The starting design is a 125-residue nanobody that sits against the helices, loops and a strand of its target, the quinol monooxygenase YgiN from Negativicutes. Every structure and binding change described here comes from a computer model of the interface, and none is measured.

Target sequence: MIVLTAVIQAKPGKEQELKNLLMSLFPKVSQEVGVIEYKLHSAQSVPGKFFFYEKYRDRQTLDQHSNTPYLQDVFSKMDGLISEKPQVELYEELVSIAELR

Starting nanobody: DVQLVESGGGLVNPGGSLRLSCAASGRTSSAGMTGWFRQAPGKEREFVVAIWRKWVLGDAVSLEGRFTISRDNAKNTVYLQINSLRPEDTAVYYCASIPPYVSNAANSQDLYKYWGQGTLVTVSS

Predicted starting complex, target first:
Amino acid sequence: MIVLTAVIQAKPGKEQELKNLLMSLFPKVSQEVGVIEYKLHSAQSVPGKFFFYEKYRDRQTLDQHSNTPYLQDVFSKMDGLISEKPQVELYEELVSIAELR
Amino acid sequence: DVQLVESGGGLVNPGGSLRLSCAASGRTSSAGMTGWFRQAPGKEREFVVAIWRKWVLGDAVSLEGRFTISRDNAKNTVYLQINSLRPEDTAVYYCASIPPYVSNAANSQDLYKYWGQGTLVTVSS
């Protein structure tokens, strides 16, 4: 299990366009078997700040997702919409309450 | 798979300049991060600078701006321009890649999946 988080900040005036671009991934990513979790969040206090929580079965699944043509297309279009490099981190899940229930 | 080949190393006088090349072949991705590392004799491998798309990642203060990374997408090649060379820059220079995704930990060599064989830079004393 690999957890990935991403924080993405839109340029002023590009918030809706970035949101629509990021949301466009979901019908396609929903068909990727190895993607266990894929969640997009909008920050409540910062306009145009988005947060991804992603969970992959393994490193191979992450690599396959990252090489999809639709993700590459989104990255290409995102360059003009963001004010800074996306902040991406990888995590190992230590525990979840789902395991305790 | 990605193969990386460094070139452009050699012997140079102090104050000189070199441009190192990192040519990528195989399944390359323009979204991948490419980094430069170096290892001086008897020292641990250290991070120099990385590039992801149009963003440069590195500690320019510790390198005094002498190292400039650039990318030529048409040639699948990343360059490291080294100016004002000093004897302490003598090292084997490695390029490395994390092609499918981006990480904020550009200086963590454990995250890099593909490595070149290295090119030697010798700065005479």

Residues are numbered sequentially along each chain, not by an antibody scheme, and belong to the binder unless assigned to the target. In the CDR2 loop, Trp52 and Arg53 rest on target Phe75, Arg53 forms a salt bridge with target Asp79, and Trp55 lies across target Ile82, Glu84 and Lys85. In CDR3, Pro100 and Tyr101 meet a target helix, Asn104 pairs its backbone with that of target Val88, and Lys113 forms a salt bridge with target Asp63. Each variant is built on and compared with the baseline, the best design so far.

Is the pair p.Ser30Leu and p.Tyr101Ala beneficial, detrimental or neutral? It is predicted to be detrimental, and the baseline stays. Ser30 has no steady contact, whereas Tyr101 hydrogen bonds to target Arg59 and rests on target Leu62. The model cannot place the variant reliably. Losing the aromatic ring is a plausible cause, but the two mutations are not tested apart.

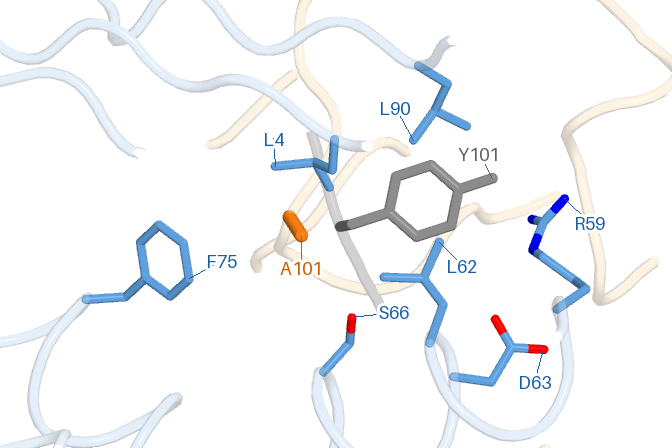
The p.Tyr101Ala site, with the old side chain gray, the new one orange, and target residues including Arg59, Leu62 and Phe75 blue. Here and below, any dashes link polar atoms that lie close in one sampled model; only those that persist from model to model count as bonds in the text.

After p.Lys54Arg, how well does the nanobody bind? About as well as before, the model predicts, so lysine stays. Lys54 hydrogen bonds to the backbone of target Asp79, while arginine lies against that residue and forms a salt bridge with it. It also brings positive charge near target Lys11, which may cancel the benefit.

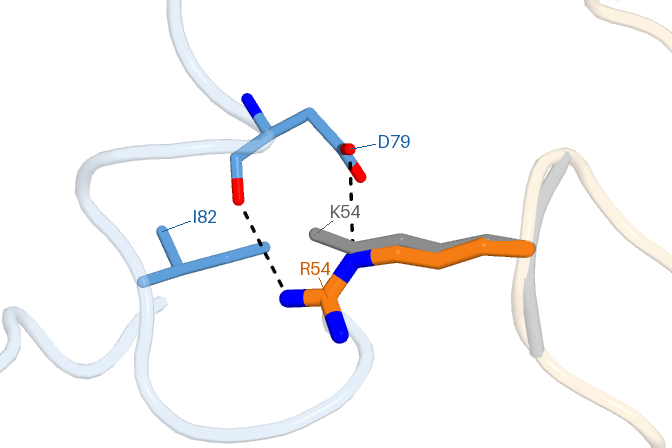
The p.Lys54Arg site beside target Asp79 and Ile82.

In the model, does p.Pro99Ser tighten or loosen the complex? It tightens the modelled complex and joins the baseline. Pro99 has no steady contact, but the backbone of Ser99 hydrogen bonds to target Arg59. Tyr101 gains packing and a hydrogen bond with target Pro86, and Ser103 meets target Gln87, while Pro100 leaves target Ser66. Removing a rigid proline may let CDR3 settle differently.

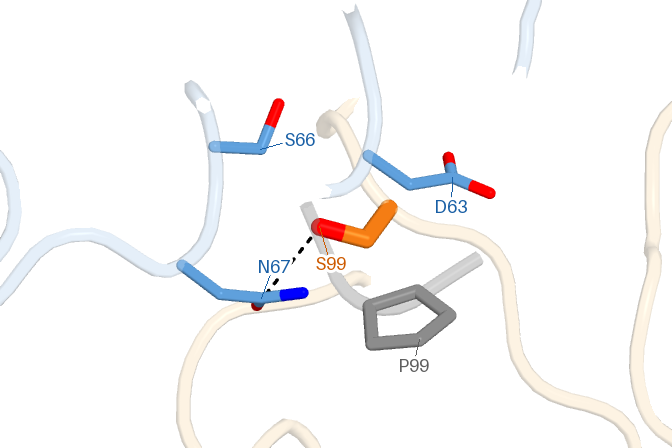
The p.Pro99Ser site near target Asp63, Ser66 and Asn67, with the old binder laid onto the new pose.

How would you summarise the effect of p.Val102Gln with p.Ser103Gly? Predicted binding is reduced, and neither is kept. Val102 rests on target Leu90 and Ser103 pairs its backbone with target Val88, but their replacements only graze this strand. Tyr101 also loses its hold on target Pro86 and Val88. A polar glutamine, a flexible glycine or both may unsettle the pairing.

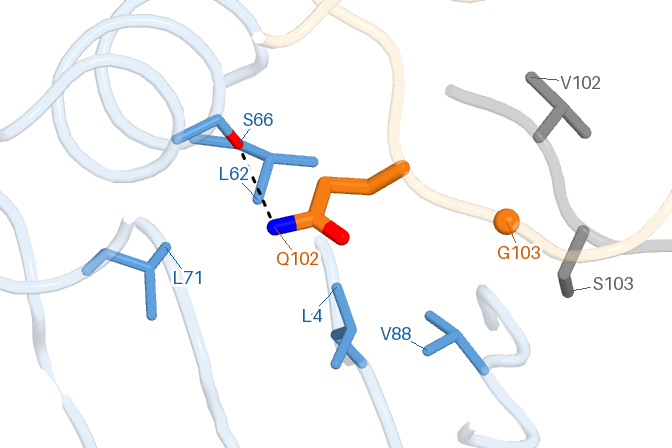
The p.Val102Gln and p.Ser103Gly sites with target Leu62, Ser66 and Val88, the old binder overlaid on the new pose.

Would you call p.Arg53Lys beneficial, detrimental or neutral? It is strongly detrimental in the prediction and is dropped. Arg53 touches target Phe75 and pairs with target Asp79, whereas the lysine variant has no dependable placement. Keeping the positive charge is evidently not enough to preserve the modelled interface.

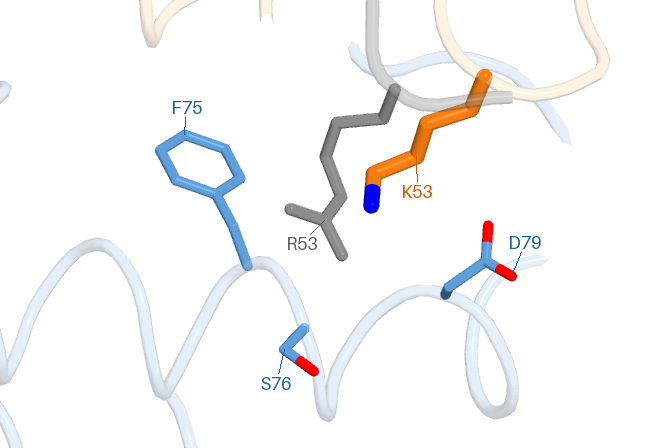
The p.Arg53Lys site with target Phe75, Ser76 and Asp79.

How well does the nanobody bind after p.Arg53Gln and p.Val102Ile? It is expected to bind less well, so the baseline stands. Gln53 loses the salt bridge and only brushes the target, while position 102 moves from target Leu90 to target Pro86 and Val88. The whole binder shifts, and Tyr101 loses target Pro86. Neither mutation can be blamed alone.

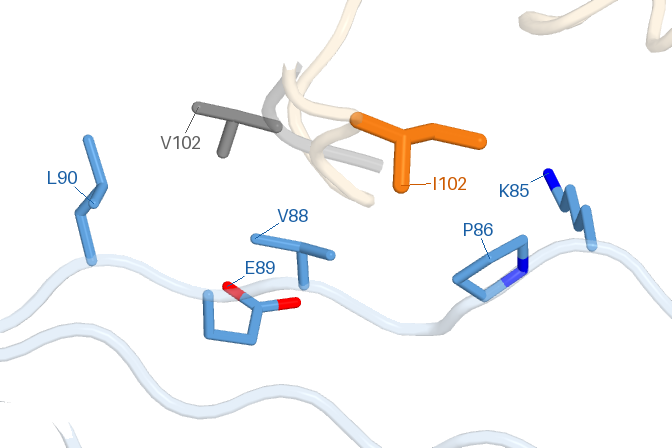
The p.Val102Ile site with target Pro86, Val88 and Leu90.

Does p.Trp55Phe tighten or loosen the complex? It loosens the computed complex, and tryptophan stays. Phenylalanine still covers target Ile82 and Lys85 and adds target Glu84. Elsewhere, however, Pro100 trades target Leu62 for target Ser66, and Tyr101 loses target Pro86. The smaller ring may alter how the rest of the binder sits.

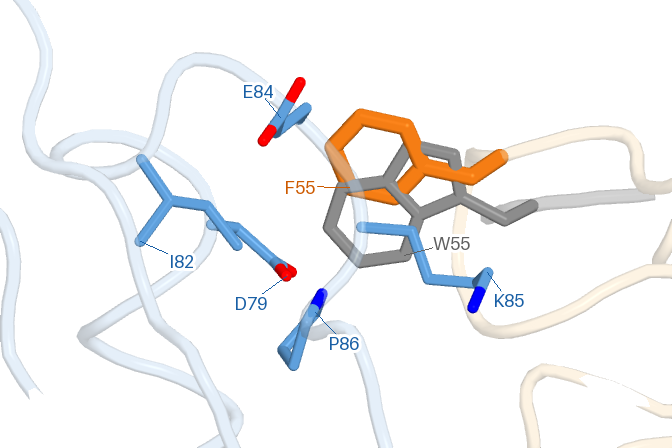
The p.Trp55Phe site against target Ile82, Glu84 and Lys85.

What, in short, does p.Pro100Phe do to binding? It greatly enhances predicted binding, giving a new baseline. Proline touches target Leu4 and Leu62, while phenylalanine spans target Arg59, Leu62 and Leu90. Ser99 also gains a hydrogen bond to target Asp63. The broad, nonpolar ring probably fills the space between helix and strand more fully.

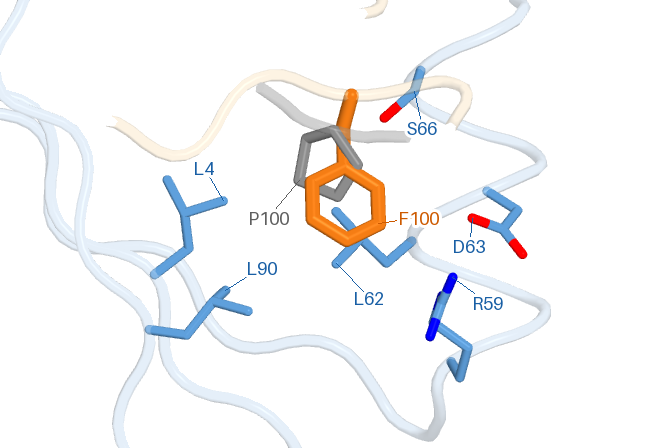
The p.Pro100Phe site among target Arg59, Leu62 and Leu90.

Which word fits p.Ser108Val: beneficial, detrimental or neutral? The prediction is neutral, and serine stays. Neither side chain makes a lasting target contact, so the added hydrophobic surface appears to have nothing to cover.

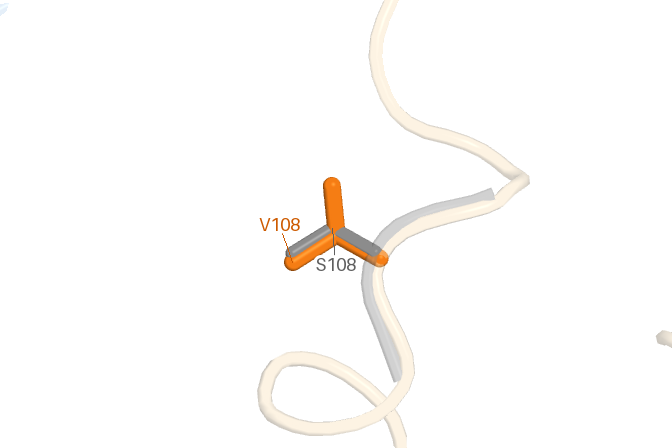
The p.Ser108Val site, with no target residue close enough to draw.

With p.Arg27Ser and p.Ser103Leu, how well does the nanobody bind? Less well, by prediction, and both are discarded. Position 27 gives up only a faint contact with target Asn67. Leu103 keeps the backbone pairing with target Val88 but loses serine's additional hydrogen bond there. It also leans on target Pro86, which Tyr101 leaves, and Phe100 loses target Leu90. Crowding by leucine is plausible, though not isolated.

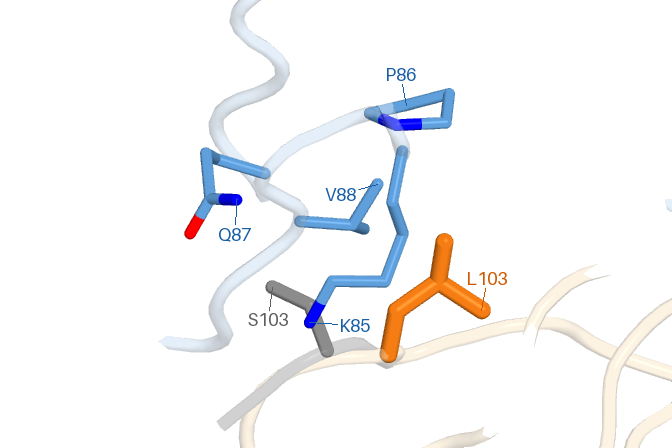
The p.Ser103Leu site along target Pro86, Gln87 and Val88.

Is the complex tighter or looser with p.Val56Thr? Neither: the modelled complex is about as tight, and valine stays. Both similarly shaped residues only skim target Lys85, so the new hydroxyl seems to have little to do.

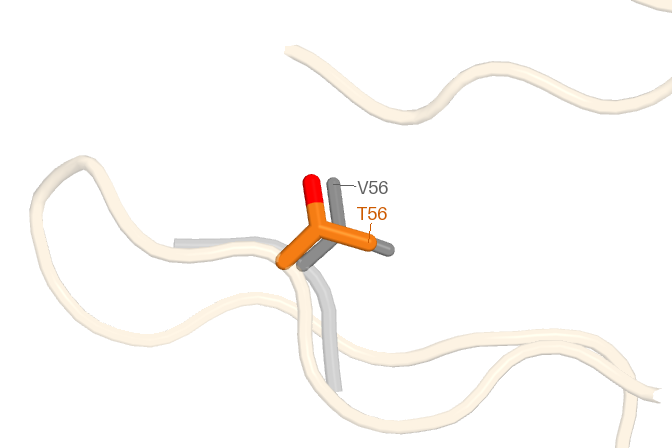
The p.Val56Thr site, with no target residue within drawing range.

What is the binding consequence of p.Asn107Gly? Predicted binding is essentially unaltered, and the baseline holds. Neither residue steadily touches the target, which fits the lack of effect.

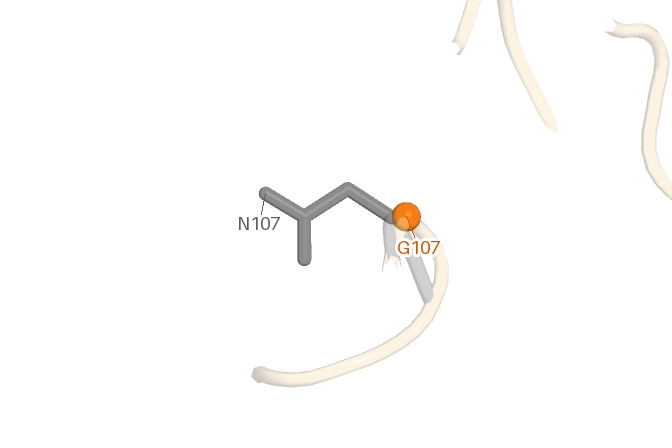
The p.Asn107Gly site, with no target residue near enough to show.

Taken together, are p.Arg53Gly and p.Tyr112Phe beneficial, detrimental or neutral? They are predicted to be beneficial, and both enter the baseline. Gly53 gives up arginine's contacts with target Phe75 and Asp79. Meanwhile Trp55 gains a hydrogen bond to target Asp79, Trp52 reaches target Met78, and the Val56 backbone bonds to target Lys85, although Val102 leaves target Leu90. Position 112 has no steady contact before or after. This variant alone cannot divide the credit.

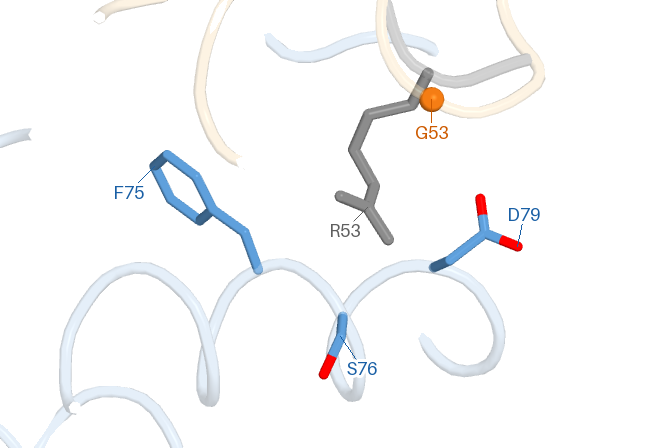
The p.Arg53Gly site with target Phe75, Ser76 and Asp79.

After the reversal p.Gly53Arg, how well does the nanobody bind? About as well in the model, so glycine stays. Arginine regains target Phe75 and its salt bridge to target Asp79, while Trp52 loses target Met78 and Trp55 loses its hydrogen bond. The two arrangements seem an even trade. That points to Phe112 as the source of the preceding gain, though no direct contact explains it.

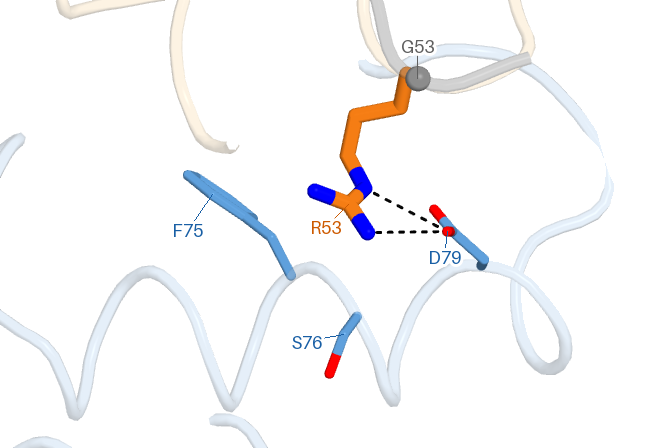
The p.Gly53Arg site with target Phe75, Ser76 and Asp79.

In the model, does p.Leu111Gly tighten or loosen the complex? It loosens the predicted complex, and leucine stays. The backbone hydrogen bond to target Arg59 survives, but glycine has no side chain to cover target Leu90. Val102 picks up that contact, apparently without making up the loss.

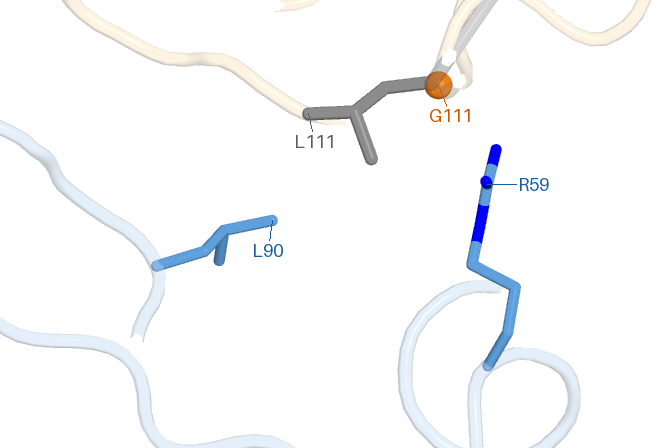
The p.Leu111Gly site beside target Arg59 and Leu90.

How would you sum up p.Phe100Trp? Computed binding is reduced, so phenylalanine stays. Tryptophan keeps the same partners, adds target Ser66 and hydrogen bonds to target Asp63, while Ser99 switches its bond from target Asp63 to target Ser66. The larger ring may disturb its neighbour, a reminder that added contacts need not improve a fit.

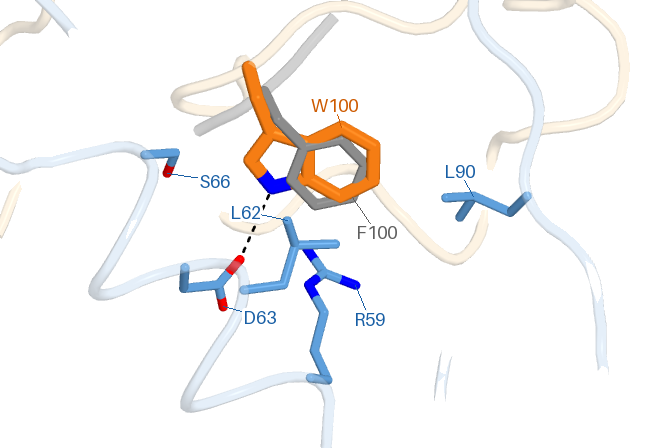
The p.Phe100Trp site among target Leu62, Asp63, Ser66 and Leu90.

Is p.Trp55Lys beneficial, detrimental or neutral? It is detrimental in the model and is set aside. Lysine replaces the hydrogen bond to target Asp79 with a salt bridge and still touches target Lys85, but loses target Ile82 and Glu84. Trp52 also leaves target Met78. A charge pair seems a poor substitute for tryptophan's broad surface.

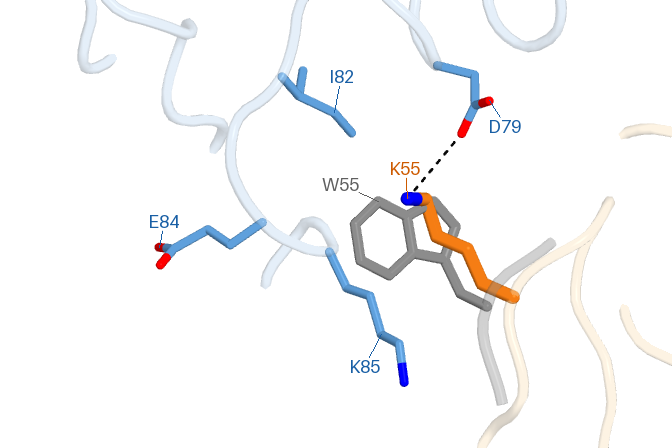
The p.Trp55Lys site with target Asp79, Ile82, Glu84 and Lys85.

How well does a variant carrying p.Trp52Ile and p.Ser99Tyr bind? Far less well, the model predicts, and neither is kept. Ile52 retains target Phe75 but loses target Met78 and Pro86. Tyr99 presses against target Asp63 and Asn67 in place of serine's hydrogen bond to the aspartate. Lost coverage, added bulk or both could be responsible.

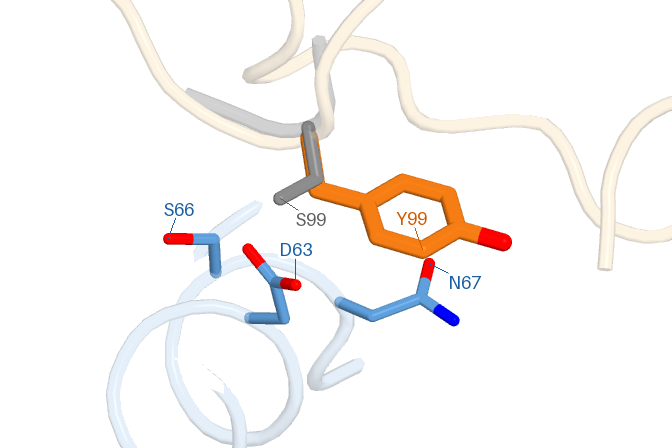
The p.Ser99Tyr site near target Asp63, Ser66 and Asn67.

Does p.Leu111Phe make the complex tighter or looser? The modelled complex is looser, and leucine stays. Both residues rest on target Leu90 and bond through their backbone to target Arg59. The contacts do not explain the difference, though leucine's branched shape may fit better.

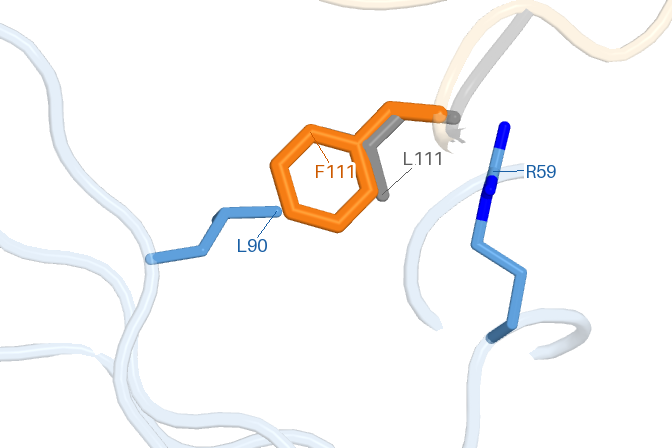
The p.Leu111Phe site beside target Arg59 and Leu90.

The best design overall carries p.Arg53Gly, p.Pro99Ser, p.Pro100Phe and p.Tyr112Phe. It is predicted to bind far better than the starting nanobody, and the model places its interface with confidence.

Final sequence: DVQLVESGGGLVNPGGSLRLSCAASGRTSSAGMTGWFRQAPGKEREFVVAIWGKWVLGDAVSLEGRFTISRDNAKNTVYLQINSLRPEDTAVYYCASISFYVSNAANSQDLFKYWGQGTLVTVSS

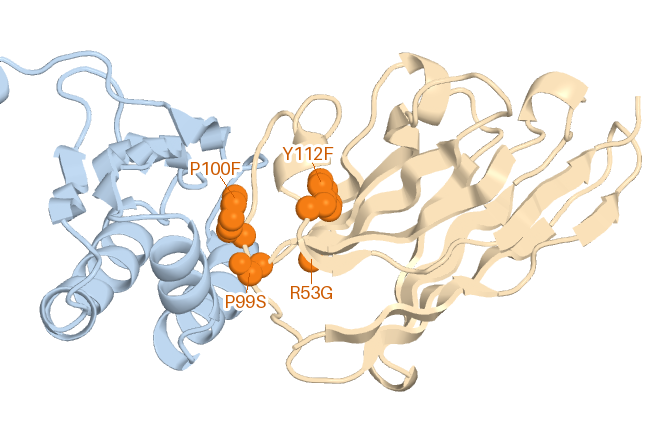
The final complex, with the target pale blue, the binder pale orange, and side chains that differ from the start as orange spheres.

What, then, does this target want from a binder? In CDR3, the predictions favor phenylalanine at 100 against target Arg59, Leu62 and Leu90, with leucine at 111 also covering target Leu90. They favor a small, polar serine at 99, which joins Lys113 in engaging target Asp63. Tyr101 and Ser103 hold the target's Pro86 to Val88 stretch through packing and hydrogen bonds, although the evidence for keeping them comes from double mutations.

In CDR2, the predictions favor broad aromatic side chains: Trp55 over target Ile82, Glu84 and Lys85 with a bond to target Asp79, and, less certainly, Trp52 over target Phe75, Met78 and Pro86. Position 53 accepts glycine or arginine, so its salt bridge appears optional, yet lysine there fares very badly. Phe112 seems to help indirectly, while the mutations tried at 54, 56, 107 and 108 matter little. The predictions argue against replacing Trp55 with something smaller, enlarging Phe100, swapping Leu111 for glycine or phenylalanine, and making changes that pull Tyr101 away from target Pro86.